The binder covers a patch of the 3'-phosphoesterase domain of DNA ligase D where strands present leucine, methionine and alanine side chains, bordered by loops carrying histidine, proline and lysine.

The target sequence is: MPEHPIYVIQKHAASHLHYDFRLEVCGVLKSWAIPKGPSTDPRVKRLAMPTEDHPLEYATFEGVIPEGQYGAGTVMVWDIGTYRNLRGDEADMEQAYGEGRIEVWLEGRKLKGGYALIRAGRMGDKRGWLLIKMRDEYANKPEDPAVTEPDSALTGRTLEEISGG

The starting design, a helical minibinder of 78 residues, is: NEEERRERYEKFEKALKEIFKKSKDKKDLAKRIKPLARKYGIDEDSLKFLLKQLKDSDDREQQFDFILDFFQFVKFKQ

Predicted structure:
């Protein structure tokens, strides 16, 4: 059993390409949709919108969701690994989520170092969050990862290869 | 339907590009963004959130990208 909770980013080619940032909290994957994907530049704020919790088993799903189902399209495990809570231990993550300030140290295959998820305000009947790279030795590493590291962290496949092309 | 959403998104993006070309500073940008957002039925709480994020940044490219991402998640009037 891993000592640290799961971190994953899934790249999802649906009606619009987006990335799903997911953290294991209290036995589920807490999830945010990030249209442009993560940035390693500490000056950049990415809009992160909360989405449905997912079961932990979904963290390694890579494949095609058929037409007619929710979330139809191609799903890639773009990055995967573990994380540490920078504000306390793992048990404090539910509290950090409820307070709307999460600070984690990622140990992914592509992304490493400090990231903050900050609940920033109302957007109608939902709350908008921001995903922000913290300033540390991994700032801008890799540079522009959605472009420079486009393929699966699990298999090395492109979205096209995963879709069966 | 998805075709209508794509057409509306493309029209919004085009209008936003023109606003960014014409705007001289953040105050001018905010003045021009408000009527565009209201035309597309963006609610006042969402508009307030958007304008706050624009104030906190001086990077035009980041502002443009943020507004486009924002537009994907806001509820539109019918």
């Amino acid at each position: 059993m891993p000592e640290h909770p799961i971190y994953v980013i899934q790249k999802h080619a649906a009606s619009h390409l987006h990335y799903d940032f997911r953290l294991e909290v209290c036995g589920v994957l807490k999830s945010w949709a990030i249209p442009k994907g993560p940035s390693t530049d500490p000056r950049v704020k990415r809009l992160a919108m909360p989405t449905e919790d997912h079961p932990l088993e979904y963290a390694t799903f890579e494949g095609v969701i058929p037409e007619g189902q929710y979330g139809a399209g191609t799903v890639m495990v773009w990055d995967i690994g573990t994380y540490r809570n920078l504000r306390g231990d793992e048990a404090d993550m539910e509290q950090a989520y409820g307070e709307g300030r999460i600070e984690v140290w990622l140990e992914g295959r592509k992304l490493k170092g400090g990231y903050a998820l900050i609940r920033a305000g109302r957007m109608g009947d939902k709350r908008g969050w921001l995903l922000i790279k913290m300033r540390d030795e991994y700032a801008n590493k890799p540079e522009d990862p959605a472009v420079t590291e486009p393929d699966s962290a699990l298999t090395g496949r492109t979205l096209e290869e995963i879709s069966g092309g | 339907n998805e075709e209508e959403r794509r057409e509306r998104y493309e029209k919004f993006e085009k209008a936003l590009k023109e606003i960014f070309k014409k705007s001289k500073d953040k105050k001018d940008l905010a003045k021009r963004i408000k009527p565009l957002a209201r035309k597309y039925g963006i609610d006042e709480d969402s508009l307030k959130f958007l304008l706050k994020q624009l104030k906190d940044s001086d990077d035009r490219e980041q502002q443009f990208d943020f507004i486009l991402d924002f537009f994907q998640f806001v509820k539109f009037k019918q």

All structures here are modeled, so read every effect on binding as a prediction and not a measurement. Each step alters the parent sequence, meaning the best design so far.

The first step changes Val74 to Leu in the binder's fourth helix, where valine only grazes the target's Met123. This is predicted to boost binding greatly, and Leu74 enters the parent sequence. Leucine rests firmly against Met123, probably because its extra carbon closes a gap between two nonpolar side chains.

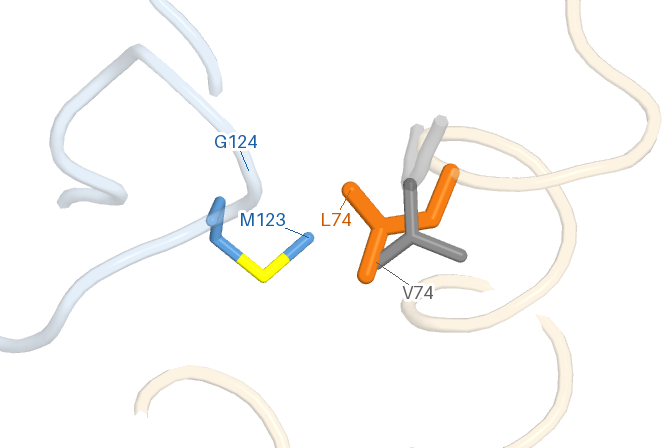
Val74 to Leu, with the old side chain in gray, the new one in orange, and target Met123 and Gly124 in blue. Only one of the repeated predictions is pictured each time, with dashes for its possible hydrogen bonds; the discussion ignores those that don't recur across predictions.

On the same helix, Phe66 to Val replaces a ring lying against the target's Leu47 and Leu130. Predicted binding diminishes sharply, so Phe66 stays. Valine reaches only Leu47, the binder shifts, and its Asp56 loses a salt bridge to target Lys45. A short, beta-branched side chain may both underfill this space and suit the helix poorly.

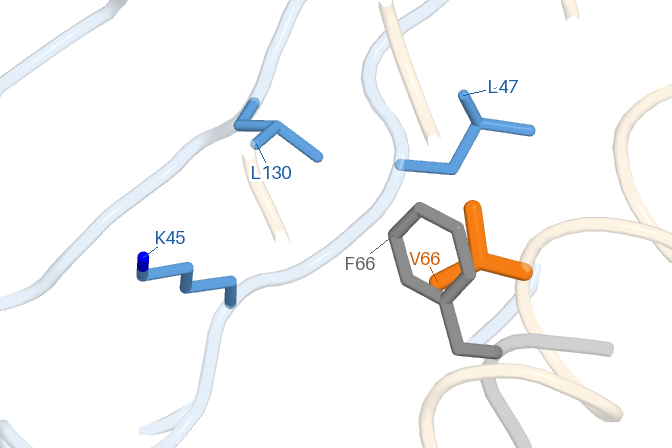
Phe66 to Val beside target Lys45, Leu47 and Leu130.

Asp65 to Gln removes a negative charge that sits against the target's Lys36. The substitution is predicted to diminish binding and is dropped. Glutamine hardly meets the lysine, which forms a salt bridge with binder Asp69. The short acid at 65 may simply be a better neighbor for this positive side chain.

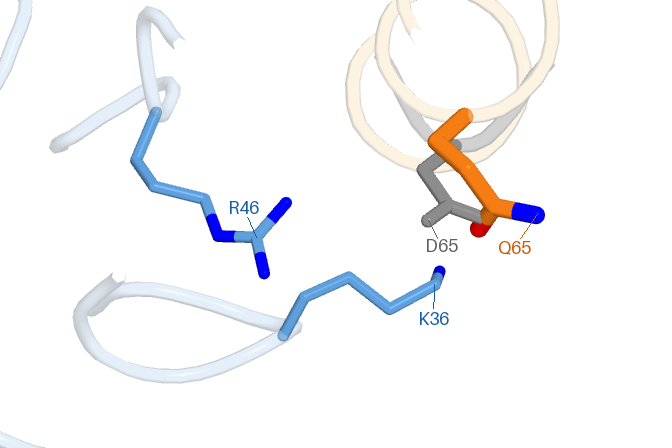
Asp65 to Gln near target Lys36 and Arg46.

Phe73 to Lys alters a fourth-helix residue surrounded by the target's Ala33, Pro35, Leu47, Met49 and Met123. Binding is predicted to diminish severely, and lysine is not kept. The variant cannot be placed reliably on the target, plausibly because burying a charge among nonpolar groups is costly.

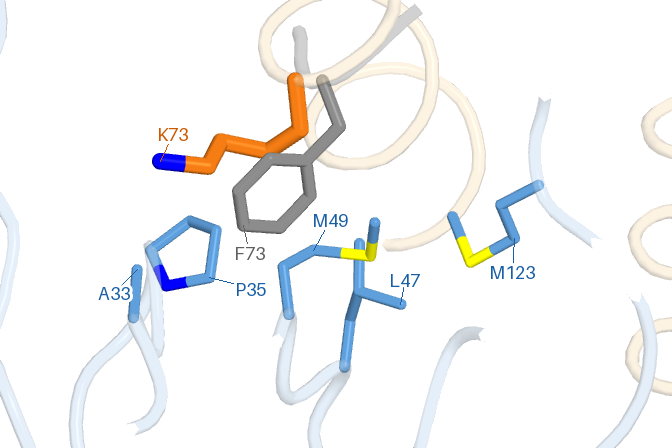
Phe73 to Lys among target Ala33, Pro35, Leu47, Met49 and Met123.

The next step pairs Asp65 to Phe with Phe70 to Arg, at positions touching target Lys36 and Met123, respectively. Together they are predicted to diminish binding greatly, and both are discarded. No dependable bound arrangement emerges. Losing the acid beside the lysine or bringing a charge to the methionine could be responsible, but the effects cannot be separated.

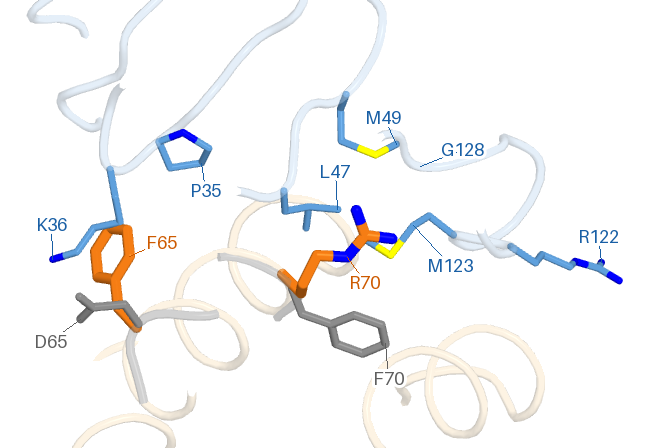
Asp65 to Phe and Phe70 to Arg, laid onto the parent's pose near target Lys36, Leu47 and Met123.

Asp69 to Glu comes with Leu74 to Glu. The aspartate contacts the target's Pro35, Lys36 and Leu47, and the leucine its Met123. Predicted binding falls steeply, so the parent sequence stands. The model gives no trustworthy placement. A charge facing Met123 is a likely cause, though the longer acid at 69 may contribute.

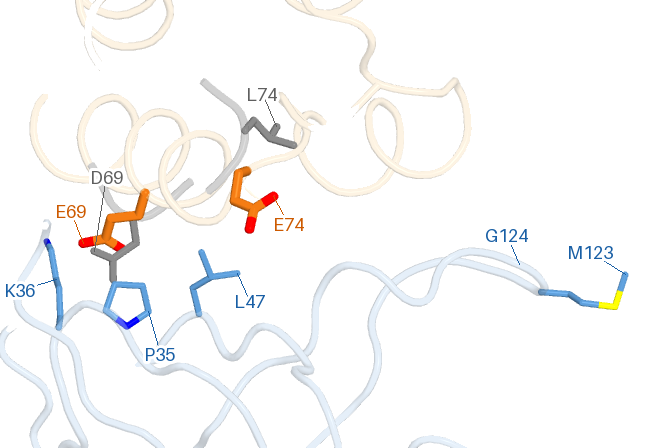
Asp69 to Glu and Leu74 to Glu with target Pro35, Lys36, Leu47 and Met123.

Phe73 to Leu returns to the ring amid the target's Ala33, Pro35, Leu47, Met49 and Met123. It is predicted to boost binding and is carried forward. Leucine keeps all these partners except Ala33. Elsewhere, binder Tyr9, Phe70 and Gln72 gain contact with target His16, Leu47 and Pro35, respectively, while some contacts lapse, including the salt bridge from binder Asp56. A smaller side chain that is still nonpolar may let the helix settle more comfortably.

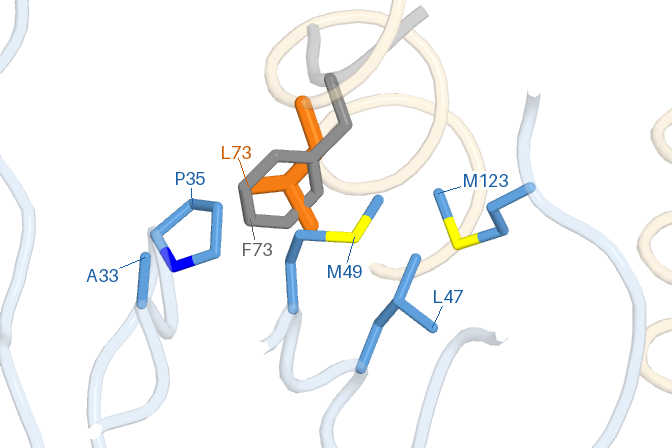
Phe73 to Leu among target Ala33, Pro35, Leu47, Met49 and Met123.

In the binder's first helix, Glu10 to Asp shortens a residue with no lasting target contact. Predicted binding is about the same, and Glu10 remains. Aspartate also stays clear of the target, and a new hydrogen bond from binder Gln72 to the backbone of target Leu17 brings no evident benefit.

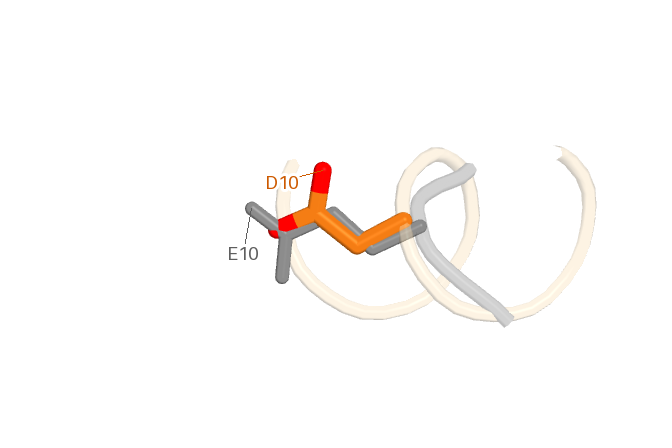
Glu10 to Asp, with no target residue close enough to draw.

Gln78 to Asn changes the binder's terminal residue, which has no regular partner on the target. This leaves predicted binding essentially unchanged and is not adopted. Asparagine forms a hydrogen bond to target Ser15, but at a flexible chain end such a bond may be worth little more than one to water.

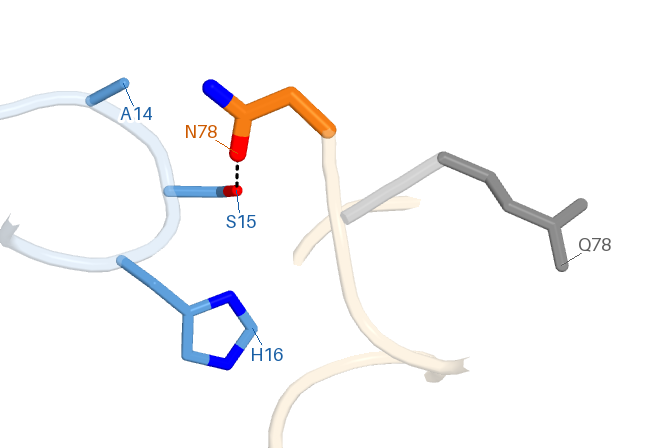
Gln78 to Asn near target Ala14, Ser15 and His16.

Next door, Lys77 to Arg replaces a loop residue that brushes the target's Ala33 and Thr51. The prediction scarcely moves, so the parent sequence is retained. Arginine only skims Thr51, suggesting that neither long, positive side chain engages this surface well.

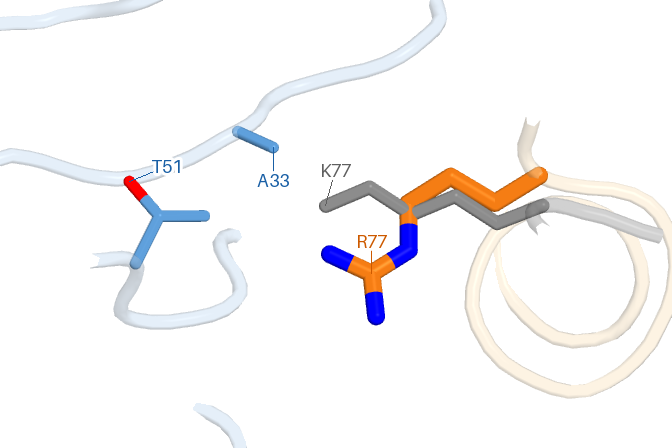
Lys77 to Arg beside target Ala33 and Thr51.

In the binder's third helix, Ser46 to Tyr replaces a residue that hydrogen bonds to the backbone of target Arg122 and Gly124. It is predicted to diminish binding drastically, and Ser46 stays. The complex can no longer be modeled with confidence, probably because a bulky ring cannot fit where serine approaches the main chain so closely.

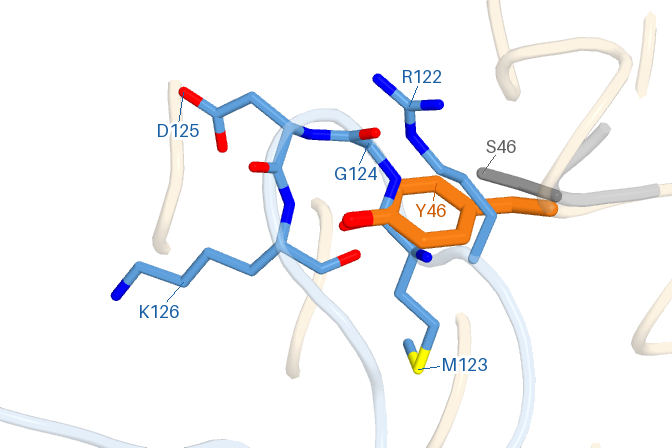
Ser46 to Tyr, laid onto the parent's pose near target Arg122, Met123 and Gly124.

Leu68 to Met changes a fourth-helix residue in glancing contact with target Lys36. No appreciable change in binding is predicted, and leucine is kept. Methionine finds no steady partner, consistent with a position at the margin of the interface.

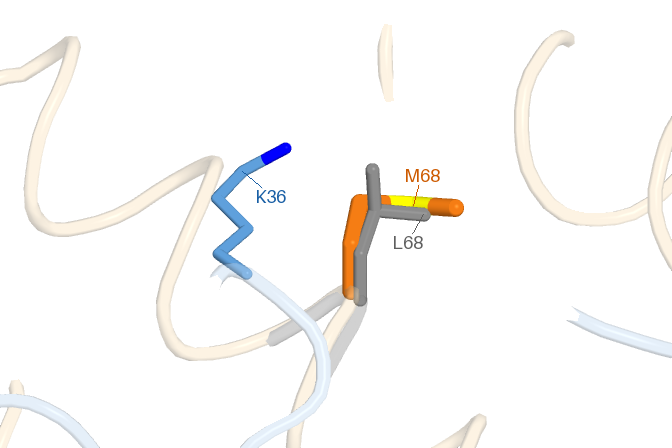
Leu68 to Met near target Lys36.

Asp65 to Tyr and Leu68 to Gly both act near target Lys36, which the aspartate leans on and the leucine just reaches. The pair is predicted to diminish binding heavily and is set aside. How this variant would sit is uncertain. It again removes the acid at 65, and glycine may loosen the helix, so either substitution could matter.

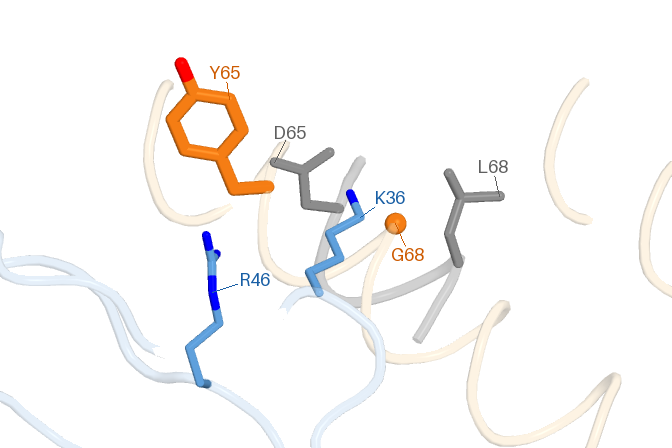
Asp65 to Tyr and Leu68 to Gly near target Lys36 and Arg46.

Gln72 to Phe is combined with Lys77 to Phe. The glutamine lies against the target's His16 and Pro35, while the lysine lightly touches its Ala33 and Thr51. This step is predicted to boost binding, and both substitutions join the parent sequence. Phe72 keeps the glutamine's partners, and Phe77 settles against target His18 and Ala33. The rings plausibly offer broad faces to the histidines and their nonpolar neighbors, though neither can be credited alone.

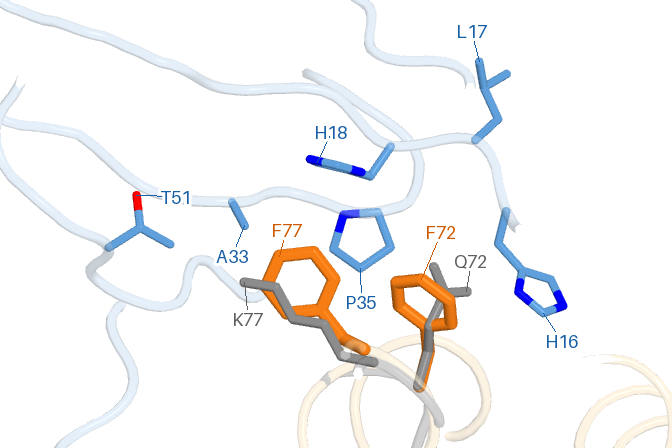
Gln72 to Phe and Lys77 to Phe with target His16, His18, Ala33 and Pro35.

Phe49 to Glu replaces a third-helix ring that covers the target's Leu47, Ala120, Gly121 and Met123. Predicted binding holds roughly level, and Phe49 is retained. Glutamate gives up Leu47 and Ala120 but hydrogen bonds to the Gly121 backbone, while binder Gln53 and Asp56 make polar contacts with target Lys45. These gains may offset the lost nonpolar contact.

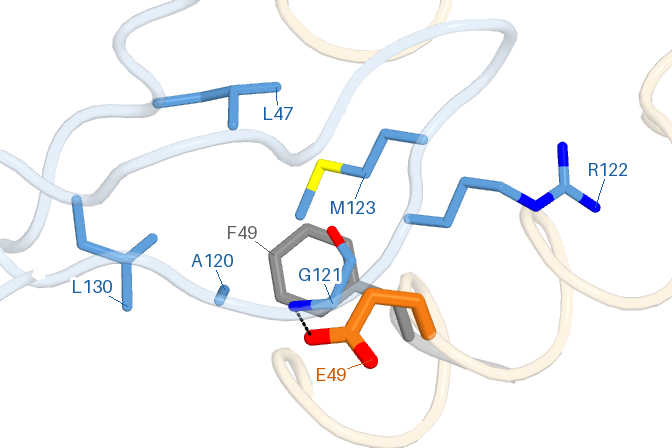
Phe49 to Glu beside target Leu47, Ala120, Gly121 and Met123.

Glu10 to Asp and Gln78 to Asn are now tried together, with neither original residue touching the target consistently. As when they were tried singly, predicted binding barely changes, and neither is kept. Asp10 just grazes target His16, and Asn78 does not repeat its earlier hydrogen bond, suggesting that both positions are peripheral.

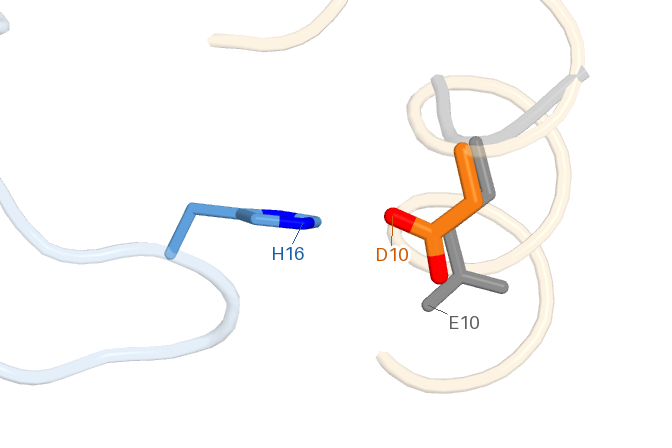
Glu10 to Asp near target His16.

In the third helix, Asp45 to Glu lengthens an acid that forms a salt bridge with target Arg122. The predicted effect is neutral, so Asp45 stays. Glutamate touches the arginine without the bridge, which implies that this ion pair adds little.

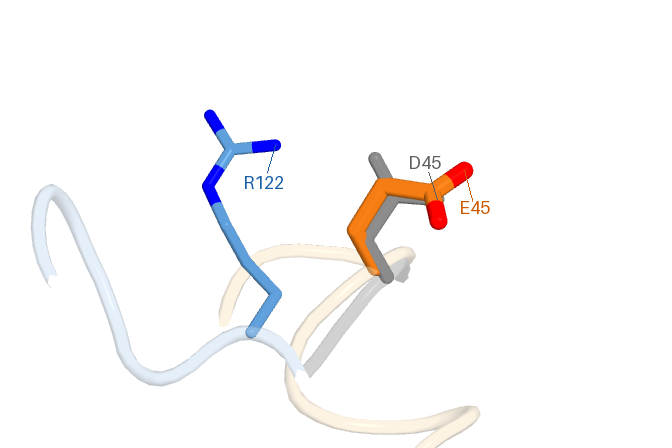
Asp45 to Glu beside target Arg122.

Phe66 to Leu revisits the ring against target Leu47 and Leu130. Binding is predicted to stay much the same, and the parent sequence keeps Phe66. Leucine only brushes target Lys45 and Leu47, but binder Asp65, Phe72 and Leu73 gain interactions with target Lys36, His18 and Ala33, respectively. Being longer and more at home in a helix than valine, leucine may allow this compensation, although the parent sequence has also changed since valine was tried.

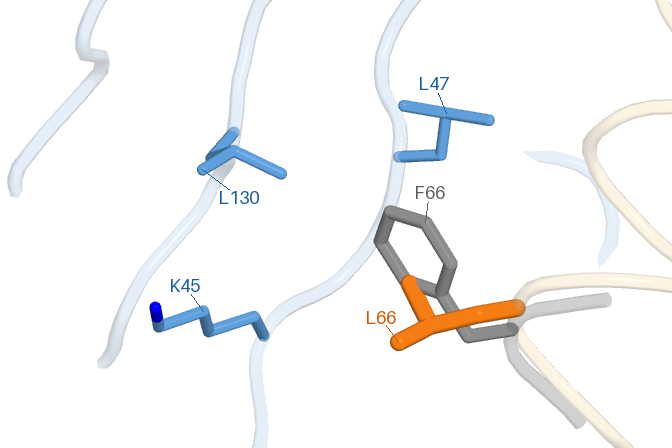
Phe66 to Leu beside target Lys45, Leu47 and Leu130.

The best design carries Gln72 to Phe, Phe73 to Leu, Val74 to Leu and Lys77 to Phe, which together are predicted to boost binding greatly over the start. Its sequence is: NEEERRERYEKFEKALKEIFKKSKDKKDLAKRIKPLARKYGIDEDSLKFLLKQLKDSDDREQQFDFILDFFFLLKFFQ

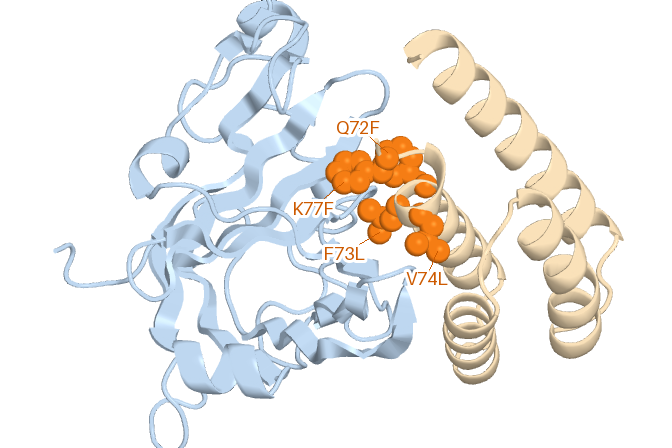
The final complex, with the target pale blue, the binder pale orange, and side chains that differ from the start as orange spheres.

Against this target, the predictions favor a nonpolar face on the binder's fourth helix, laid over target Pro35, Leu47, Met49 and Met123. On the binder, leucine is the best residue tried at 73 and 74, alongside Phe70, and the pair of rings at 72 and 77 extends this face to target His16 and His18. The favored polar contacts are a small serine at binder position 46 against the target backbone, and aspartates at 65 and 69 beside target Lys36. Binder position 49 tolerates glutamate and 66 tolerates leucine, while conservative substitutions at 10, 45, 68 and 78 make little difference. The predictions argue against lysine at 73, a bulky ring at 46, valine at 66 and losing the acid at 65. On the weaker evidence of paired substitutions, they also discourage charges at 70 and 74 and glycine at 68.